# Fitting a nanobody to a HisA/hisF family protein

How can a binder grip a largely helical surface where arginine, lysine and glutamate lie beside nonpolar side chains? Covering a charged or polar group displaces its water, a cost that the new contacts must repay. Here a nanobody faces such a site on a HisA/hisF family protein from Methanobacteriales.

Target sequence: MIIPVLDIKNGEAVSGKSGMRETYKPLKTVFTDSSDPLKIAVSLKDAGAQRMYIADLDAIEGKGSNLNVIKEINRIIPVMFDAGANDVRSVAKTLNVASKAIVATETLHSFEDLDEIFESFEKDKLIVSIDIKNNHILSKYMDTNFDTLINKIADLKPDEIILLDISRVGTEKGVDQGFIDRLSKVETSIIIGGGIRDEDIDVLSKSSVEKFLVGSALHKGKIRHSFQ

Starting nanobody: QVKLQESGGGLVQPGESLTLSCAVSVRDFDEYMLGWYRQAPGKQREMVASIVTEENTFYLDSVKGRFTVSRDNTKNTVKLQMNSLKPEDTAIYYCNADYLETMFSDGYWGQGTQVTVSS

Structure prediction before any mutation:
């Protein structure tokens, strides 16, 4: 399953490099002649997309939010939404506009906060996103590692997790198969994201990974796999 | 001007019940997440319960099964039904209304109502 990715800034779908705010530009996509997130969502649904991943860059950066746009899109196609939600209050607001709330290791303050979230909401409404760069867990507020995180996932038993930004920078294979194998033992569905190309889908499908977040390569028309 | 007015606090014995109510003077009440917070002397304020819809509620672990939050969008009120009260529930209880279209905001606060459970 291919899950289209959108980043939203100031009510518009955008493309750019992470952490380079001045580099974000209106998204150019093969699916429509517009960077309007709602028009893009309609075109993706018409092309066969079953779900969408959407990041609200304004909310994540603390500059505002685009919640009304997300609510409109979610009426068309189920949205898994990253707005930087990190506590019960922000998860509740996320679930008011989207089908699933993403709780990312990057913005999470503590594992105690994650426990409270999982005690407060149904598991089928939550997705834990593990943000990885150069084989390290990305977190603004936590000093954690793969072993600690895997034990936490084993305790929570989320229905779905995202491994995001699995990069080849600093590795020869790009994907840590050992980490995927360990997570596969925790009865959870793994979604792989971060620079995914068409050939990566072929390789990763051999590892029992069936769900992929695809952004740039999809919008450039470089993905031959079906959305299903 | 937005005003939140709590009522229903008081002094009770352990095991008794109270119903807190908050009247919220906002124009678009259904666009707010409503909540109840409490602060005991010398402690930090903590969220006790919140509600967006009947399907989107939160409860503090120590009050689950004893407290029930509800809202009436026709009367612009939020209620906290507090059953099986314990001395540990003694605090000032605050109503909060927080705009749903803003992901990270503090919202509007009432002045609080005292709940005292005898030891």
């Amino acid at each position: 399953m291919i899950i289209p990715v959108l980043d939203i800034k100031n009510g518009e779908a955008v493309s750019g490099k992470s952490g380079m705010r001045e580099t974000y530009k209106p998204l150019k996509t093969v699916f429509t002649d517009s960077s309007d997130p709602l028009k893009i969502a309609v075109s993706l649904k018409d092309a066969g997309a079953q779900r969408m991943y959407i990041a609200d860059l304004d909310a994540i950066e603390g500059k505002g939010s685009n919640l009304n746009v997300i609510k409109e899109i979610n009426r068309i196609i189920p949205v898994m939404f990253d707005a930087g939600a990190n506590d019960v209050r922000s998860v509740a607001k996320t679930l008011n506009v989207a089908s699933k709330a993403i709780v990312a290791t990057e913005t999470l303050h503590s594992f105690e906060d994650l426990d409270e979230i999982f005690e407060s909401f149904e598991k089928d409404k939550l997705i834990v996103s593990i943000d990885i760069k150069n084989n390290h867990i990305l977190s603004k507020y936590m000093d954690t590692n793969f072993d600690t995180l895997i034990n936490k996932i084993a305790d929570l038993k989320p229905d779905e997790i995202i491994l995001l930004d699995i990069s080849r920078v600093g590795t020869e294979k790009g994907v840590d198969q050992g980490f995927i194998d360990r997570l596969s033992k925790v009865e959870t569905s793994i979604i792989i994201g971060g620079g995914i190309r068409d050939e990566d889908i072929d390789v990763l499908s051999k590892s029992s990974v069936e769900k992929f977040l695809v952004g740039s390569a999809l919008h450039k028309g470089k993905i031959r796999h079906s959305f299903q | 001007q937005v005003k939140l007015q709590e009522s229903g606090g008081g002094l009770v014995q352990p095991g008794e019940s109270l119903t807190l109510s908050c009247a919220v003077s906002v124009r678009d009440f259904d666009e707010y997440m409503l909540g109840w917070y409490r602060q005991a002397p010398g402690k930090q304020r903590e969220m006790v319960a919140s509600i967006v819809t009947e399907e989107n509620t939160f409860y503090l672990d120590s009050v689950k099964g004893r407290f029930t939050v509800s809202r009436d969008n026709t009367k612009n009120t939020v209620k906290l039904q507090m059953n099986s009260l314990k001395p540990e529930d003694t605090a000032i209880y605050y109503c909060n209304a927080d705009y749903l279209e803003t992901m990270f905001s503090d919202g509007y606060w009432g002045q609080g109502t005292q709940v005292t459970v005898s030891s």

All structures and outcomes here are computed predictions, untested by experiment. Numbering runs sequentially along each chain, without an antibody scheme, and residues belong to the binder unless marked as the target's.

At the start, D98 in CDR3 forms salt bridges with target R89 and K93, while M103 and F104 pack nearby. Each mutant is compared with the baseline, the best design so far, and its replacements are kept only if it does better.

## M33W and F104I

Problem: Say what M33W with F104I does to predicted affinity.

Solution: It lowers it sharply. M33 in CDR1 lies against target R89 and K93, and F104 against target G84 and S90. The mutant has no reliable bound structure. Tryptophan may be too bulky, but either replacement could be responsible.

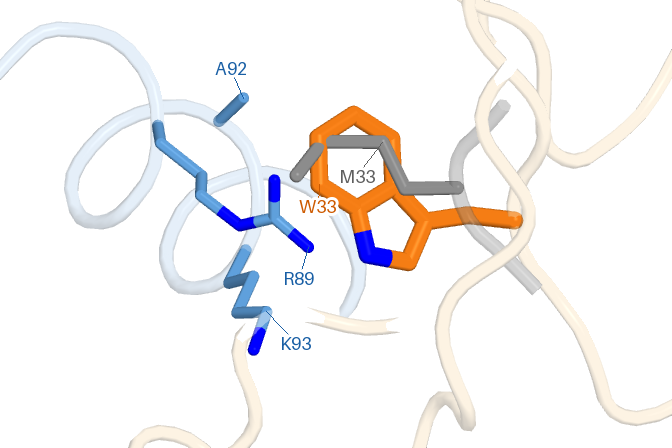
M33W beside target R89, A92 and K93, with the old side chain gray, the new one orange and target residues blue. The close-ups each come from a single predicted structure, whose polar contacts are dashed; some don't hold up in repeat predictions, and the text doesn't count them.

## E101H and S105Q

Problem: Could E101H with S105Q weaken the interaction?

Solution: Yes, it is predicted to weaken it greatly. In CDR3, H101 keeps the backbone hydrogen bond to target S65 and adds a bond to target N68. Q105 trades serine's bond to target K93 for a backbone bond to target R89, which M33 no longer touches. Removing a negative charge near this basic patch may contribute.

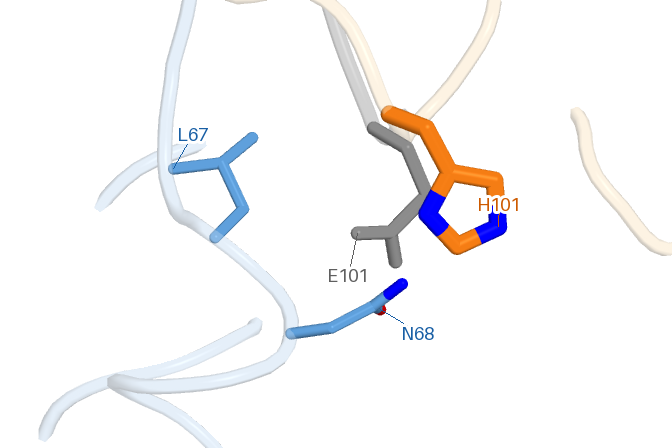
E101H with target L67 and N68.

## F58L and L100A

Problem: Is the F58L, L100A mutant a poorer binder than the baseline?

Solution: Yes, it is modelled as poorer. F58 in CDR2 rests on target V88 and S120, whereas leucine meets target A92 and L95. In CDR3, alanine gives up L100's packing against target N96. Both side chains shrink, probably burying less surface.

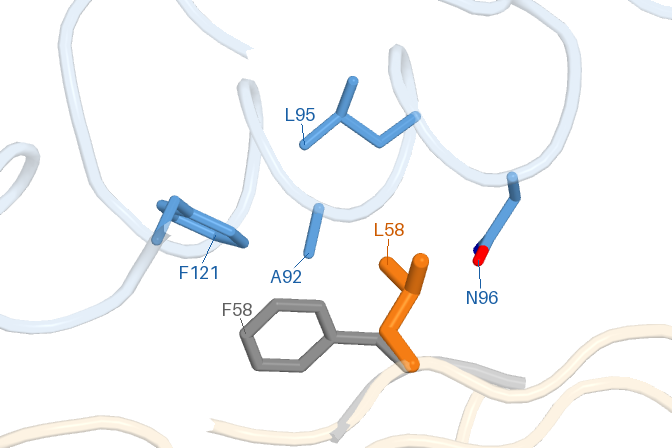
F58L near target A92, L95 and F121, with the old binder laid onto the new pose.

## D98Y and D106E

Problem: True or false: D98Y with D106E strengthens binding.

Solution: False; predicted binding gets much weaker, and no convincing complex emerges. Tyrosine cannot reproduce D98's salt bridges to target R89 and K93. That is the likelier cause, although D106, whose backbone bonds to target R89, changes too.

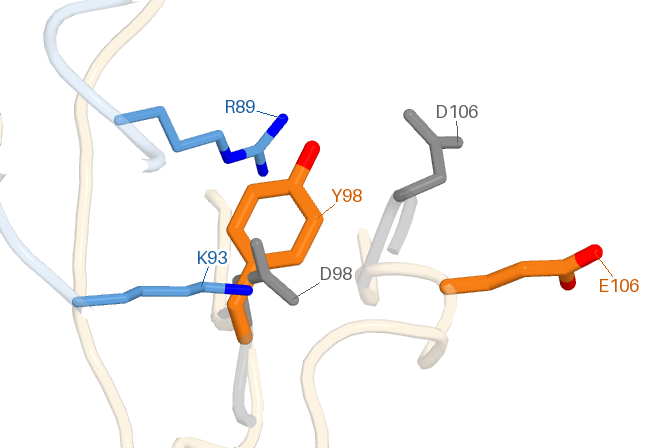
D98Y and D106E laid onto the earlier pose, with target R89 and K93.

## T102E and D106P

Problem: Characterise the effect of T102E with D106P.

Solution: Favourable: predicted binding improves, and both replacements enter the baseline. These CDR3 positions keep their backbone hydrogen bonds, 102 to target K93 and 106 to target R89. Framework L60 gains packing on target E119, though some hydrogen bonds elsewhere disappear. Glutamate may complement the basic patch, and proline may stiffen the loop.

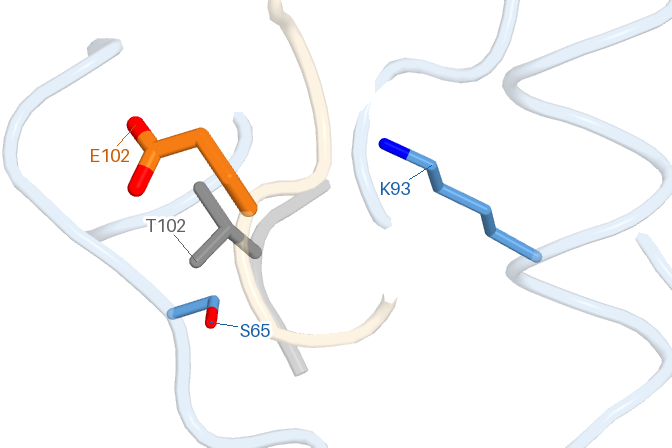
T102E with target S65 and K93.

## F58D and F104Y

Problem: Does F58D with F104Y hurt binding?

Solution: Yes, severely in the prediction, which cannot place the mutant reliably. F58 now sits against target A92, L95 and F121, a nonpolar patch ill suited to aspartate. Tyrosine's extra hydroxyl may also crowd position 104 against target G84 and S90.

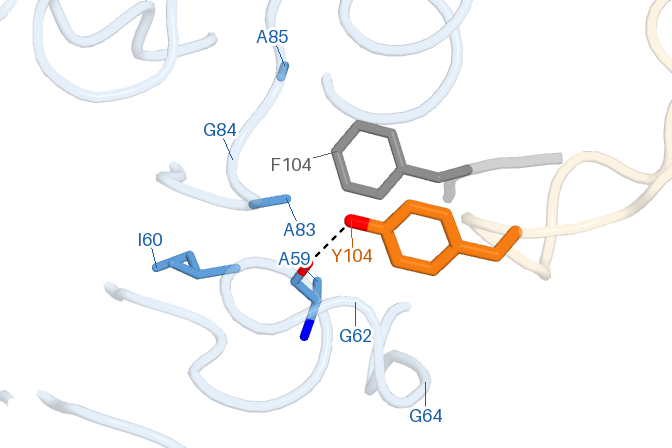
F104Y among target A59, I60, A83, G84 and A85.

## V52L and F58G

Problem: Say what V52L with F58G does to predicted affinity.

Solution: It lowers it greatly, leaving no dependable complex. In CDR2, V52 touches target N96, and leucine would keep that position nonpolar. Glycine removes the whole ring that covers target A92, L95 and F121, making it the stronger suspect.

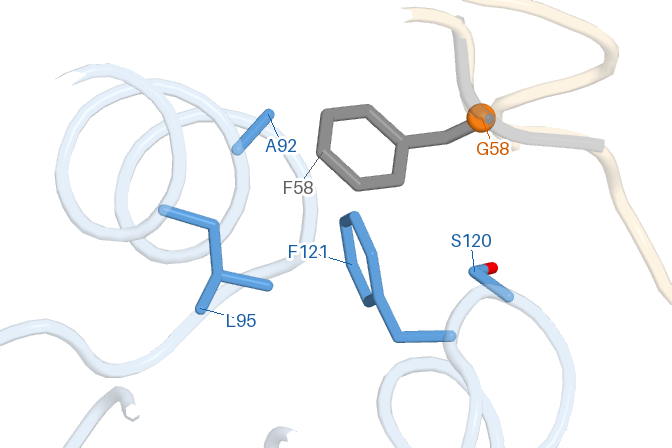
F58G with target A92, L95, S120 and F121.

## S50A and L100G

Problem: Could S50A with L100G weaken the interaction?

Solution: Yes, weaker binding is expected. S50 in CDR2 only grazes target A92, and alanine makes no lasting contact. L100 brushes target L67, K93 and N96, while glycine brushes only the first. Such faint contacts explain little, though glycine may loosen CDR3.

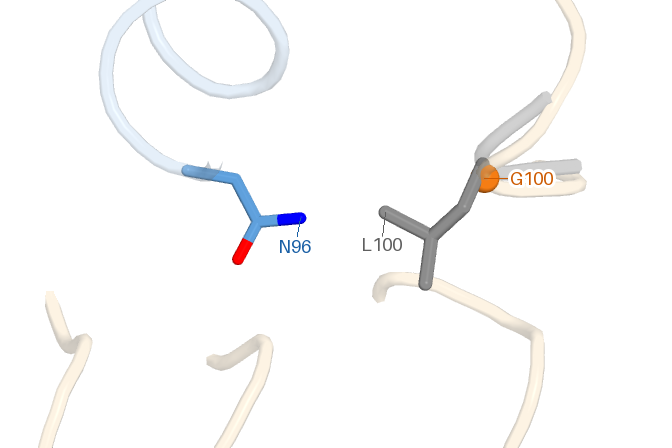
L100G with target N96.

## M103Y and P106Q

Problem: Is the M103Y, P106Q mutant a poorer binder than the baseline?

Solution: Yes, it is predicted to be far poorer. M103 fits among target L67, A83, S90 and K93. Tyrosine adds hydrogen bonds but leaves target L67, Q106 loses the backbone bond to target R89, and the binder shifts. The new bonds apparently cannot make up for the altered fit.

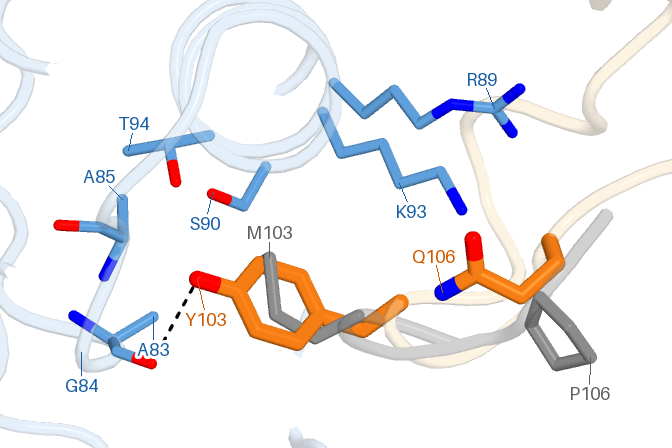
M103Y and P106Q with target A83, R89, S90 and K93.

## L100N and E101H

Problem: True or false: L100N with E101H strengthens binding.

Solution: False; computed binding is much weaker, with no trustworthy structure. In the baseline, L100 lightly touches the target and E101's backbone bonds to target S65. E101H now appears in two losing mutants, which casts suspicion on it without isolating it.

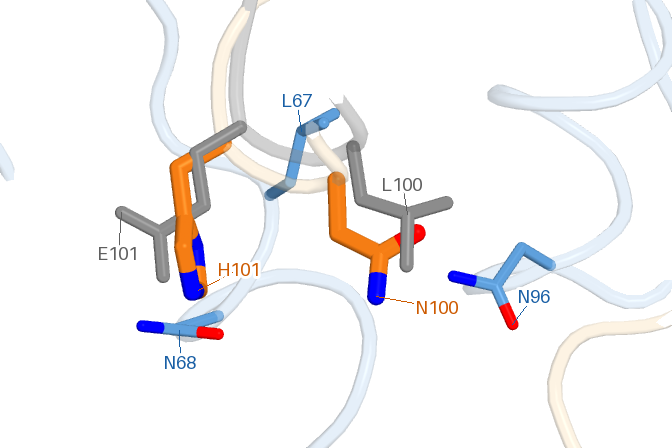
L100N and E101H with target L67, N68 and N96.

## F58M and E102L

Problem: Characterise the effect of F58M with E102L.

Solution: Unfavourable: predicted binding suffers badly. M58 retains target A92 and L95 but exchanges target F121 for target N96. L102 keeps the backbone bond to target K93, while framework L60 and D61 lose contacts with target E119. Losing the aromatic ring, the negative charge or both may matter.

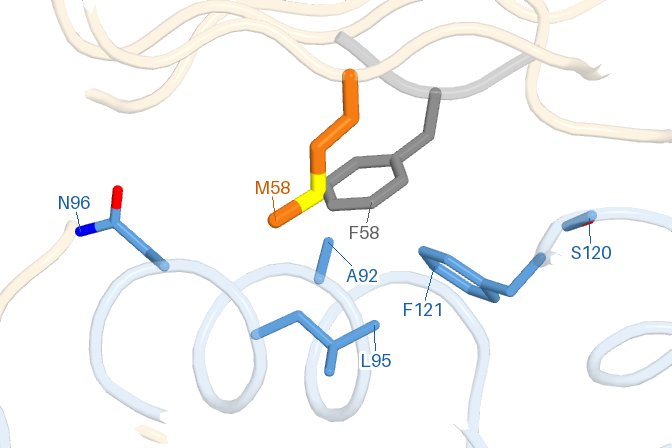
F58M with target A92, L95, N96 and F121.

## N56Q and F104H

Problem: Does N56Q with F104H hurt binding?

Solution: No, it is predicted to help, and both replacements join the baseline. In CDR2, position 56 goes from hydrogen bonding with target N96 to packing against it. Where F104 only packs, histidine hydrogen bonds to the backbone of target A83 and G84. A compact polar ring plausibly suits that loop, though its share of the gain is unknown.

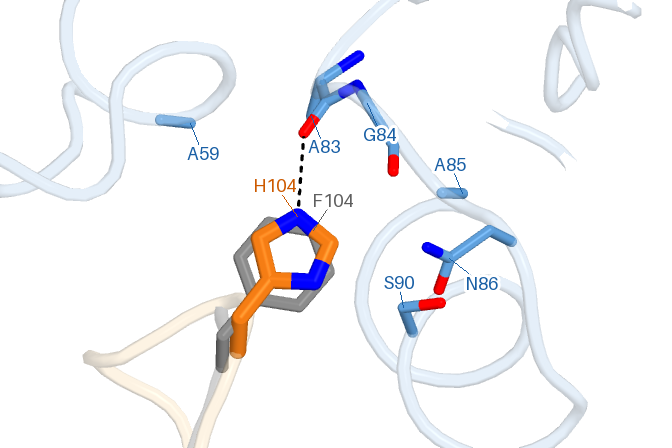
F104H with target A83, G84 and S90.

## M33K and S50W

Problem: Say what M33K with S50W does to predicted affinity.

Solution: It lowers it steeply, and the bound arrangement becomes uncertain. M33 contacts target R89, A92 and K93, so lysine would bring like charges together. Tryptophan may not fit where S50 skims target A92.

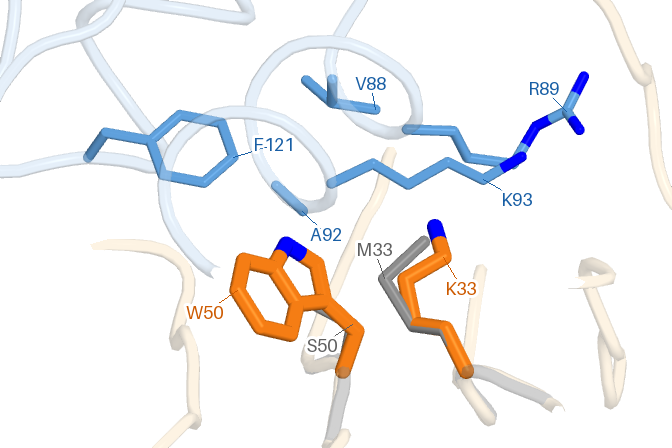
M33K and S50W laid onto the earlier pose, with target R89, A92 and K93.

## D98E and G107L

Problem: Could D98E with G107L weaken the interaction?

Solution: Yes, a large loss is predicted. Yet E98 keeps the salt bridges to target R89 and K93, and L107 in CDR3 packs against the arginine that glycine hardly reaches. Elsewhere, M33 leaves target A92 and framework M47 leaves target E116 and S120, suggesting that added bulk disturbs the wider fit.

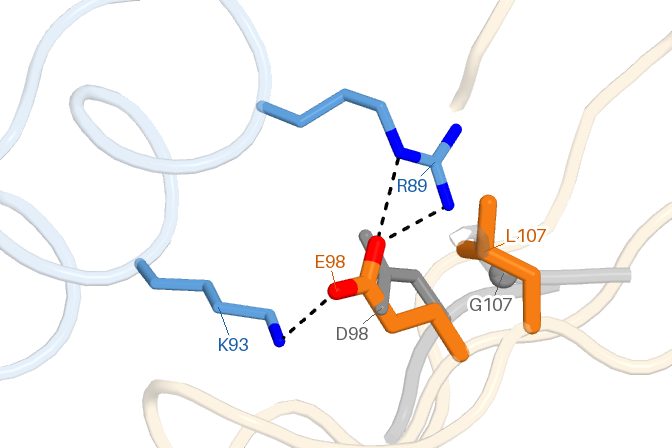
D98E and G107L with target R89 and K93.

## Q56A and G107P

Problem: Is the Q56A, G107P mutant a poorer binder than the baseline?

Solution: Yes, it is modelled as much poorer. Alanine loses Q56's contact with target N96. Proline, like glycine, scarcely meets target R89, but may distort the loop's backbone. M47 again parts from target E116 and S120.

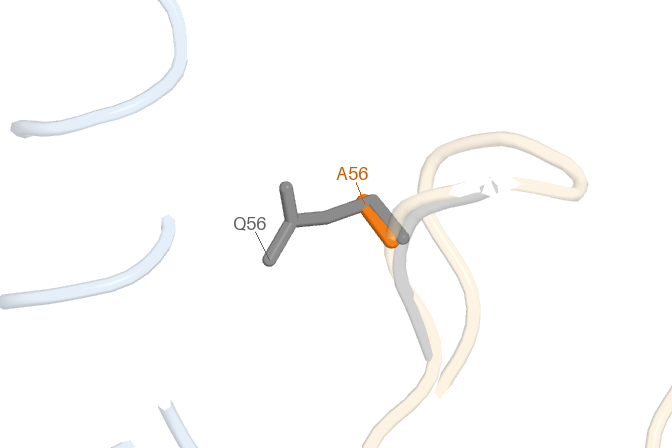
Q56A with the old binder laid onto the new pose and no target residue near enough to draw.

## M33L and V52L

Problem: True or false: M33L with V52L strengthens binding.

Solution: True, predicted binding improves, and this becomes the baseline. L33 keeps target R89 and A92 but releases target K93. L52 stays on target N96, now joined by L100. Subtle shape matching may explain the gain. V52L is tolerated here, which further implicates F58G in their earlier pairing.

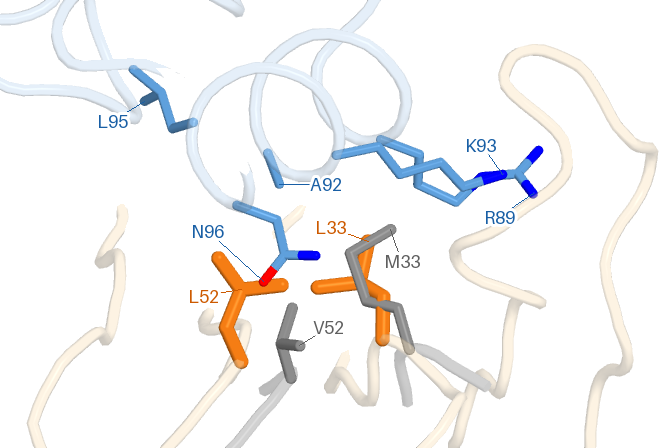
M33L and V52L with target R89, A92, K93 and N96.

## L52A and F58D

Problem: Characterise the effect of L52A with F58D.

Solution: Unfavourable: predicted binding falls heavily, with no credible complex. Alanine probably cannot match L52's reach to target N96, and aspartate again puts a charge where F58 covers target A92, L95 and F121.

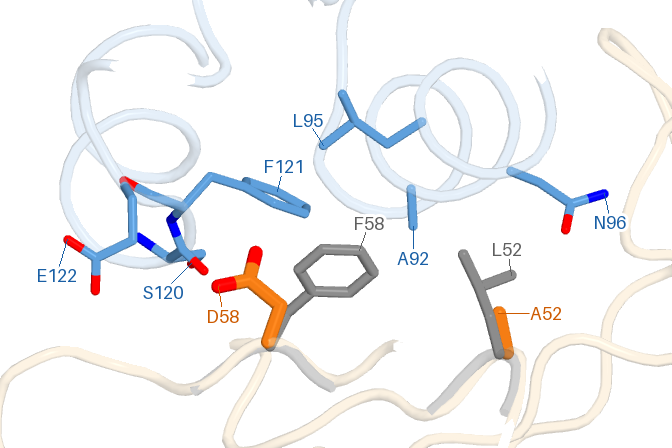
L52A and F58D laid onto the earlier pose, with target A92, L95, N96 and F121.

## What this target wants

The best design carries M33L, V52L, N56Q, T102E, F104H and D106P. It is predicted to bind far better than the start, with a confidently modelled interface.

Final sequence: QVKLQESGGGLVQPGESLTLSCAVSVRDFDEYLLGWYRQAPGKQREMVASILTEEQTFYLDSVKGRFTVSRDNTKNTVKLQMNSLKPEDTAIYYCNADYLEEMHSPGYWGQGTQVTVSS

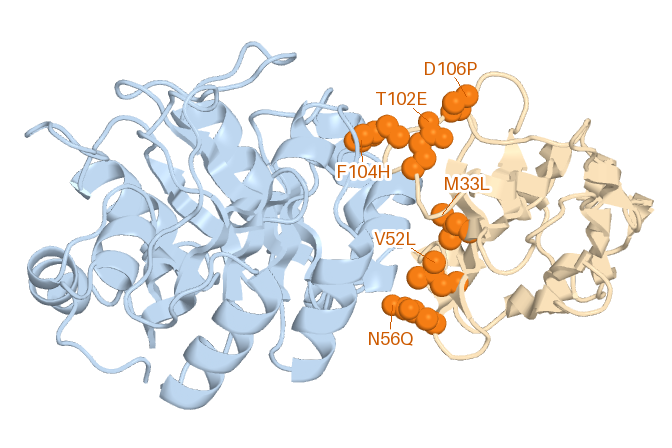
The final complex, with the target pale blue, the binder pale orange and side chains that differ from the start as orange spheres.

Because replacements come in pairs, preferences at single positions are inferences. Around target R89 and K93, the predictions favour aspartate at 98, leucine at 33 and a CDR3 that offers backbone hydrogen bonds, with glutamates at 101 and 102 and proline at 106. They favour phenylalanine at 58 over target A92, L95 and F121, flexible methionine at 103, histidine at 104 against the backbone of target G84, and leucines at 52 and 100 beside target N96.

They disfavour removing the ring at 58, shortening 100, placing a positive charge or large ring at 33, and enlarging 98, 103 or 107. Extra hydrogen bonds alone do not ensure better predicted binding; the surrounding fit appears to matter as well.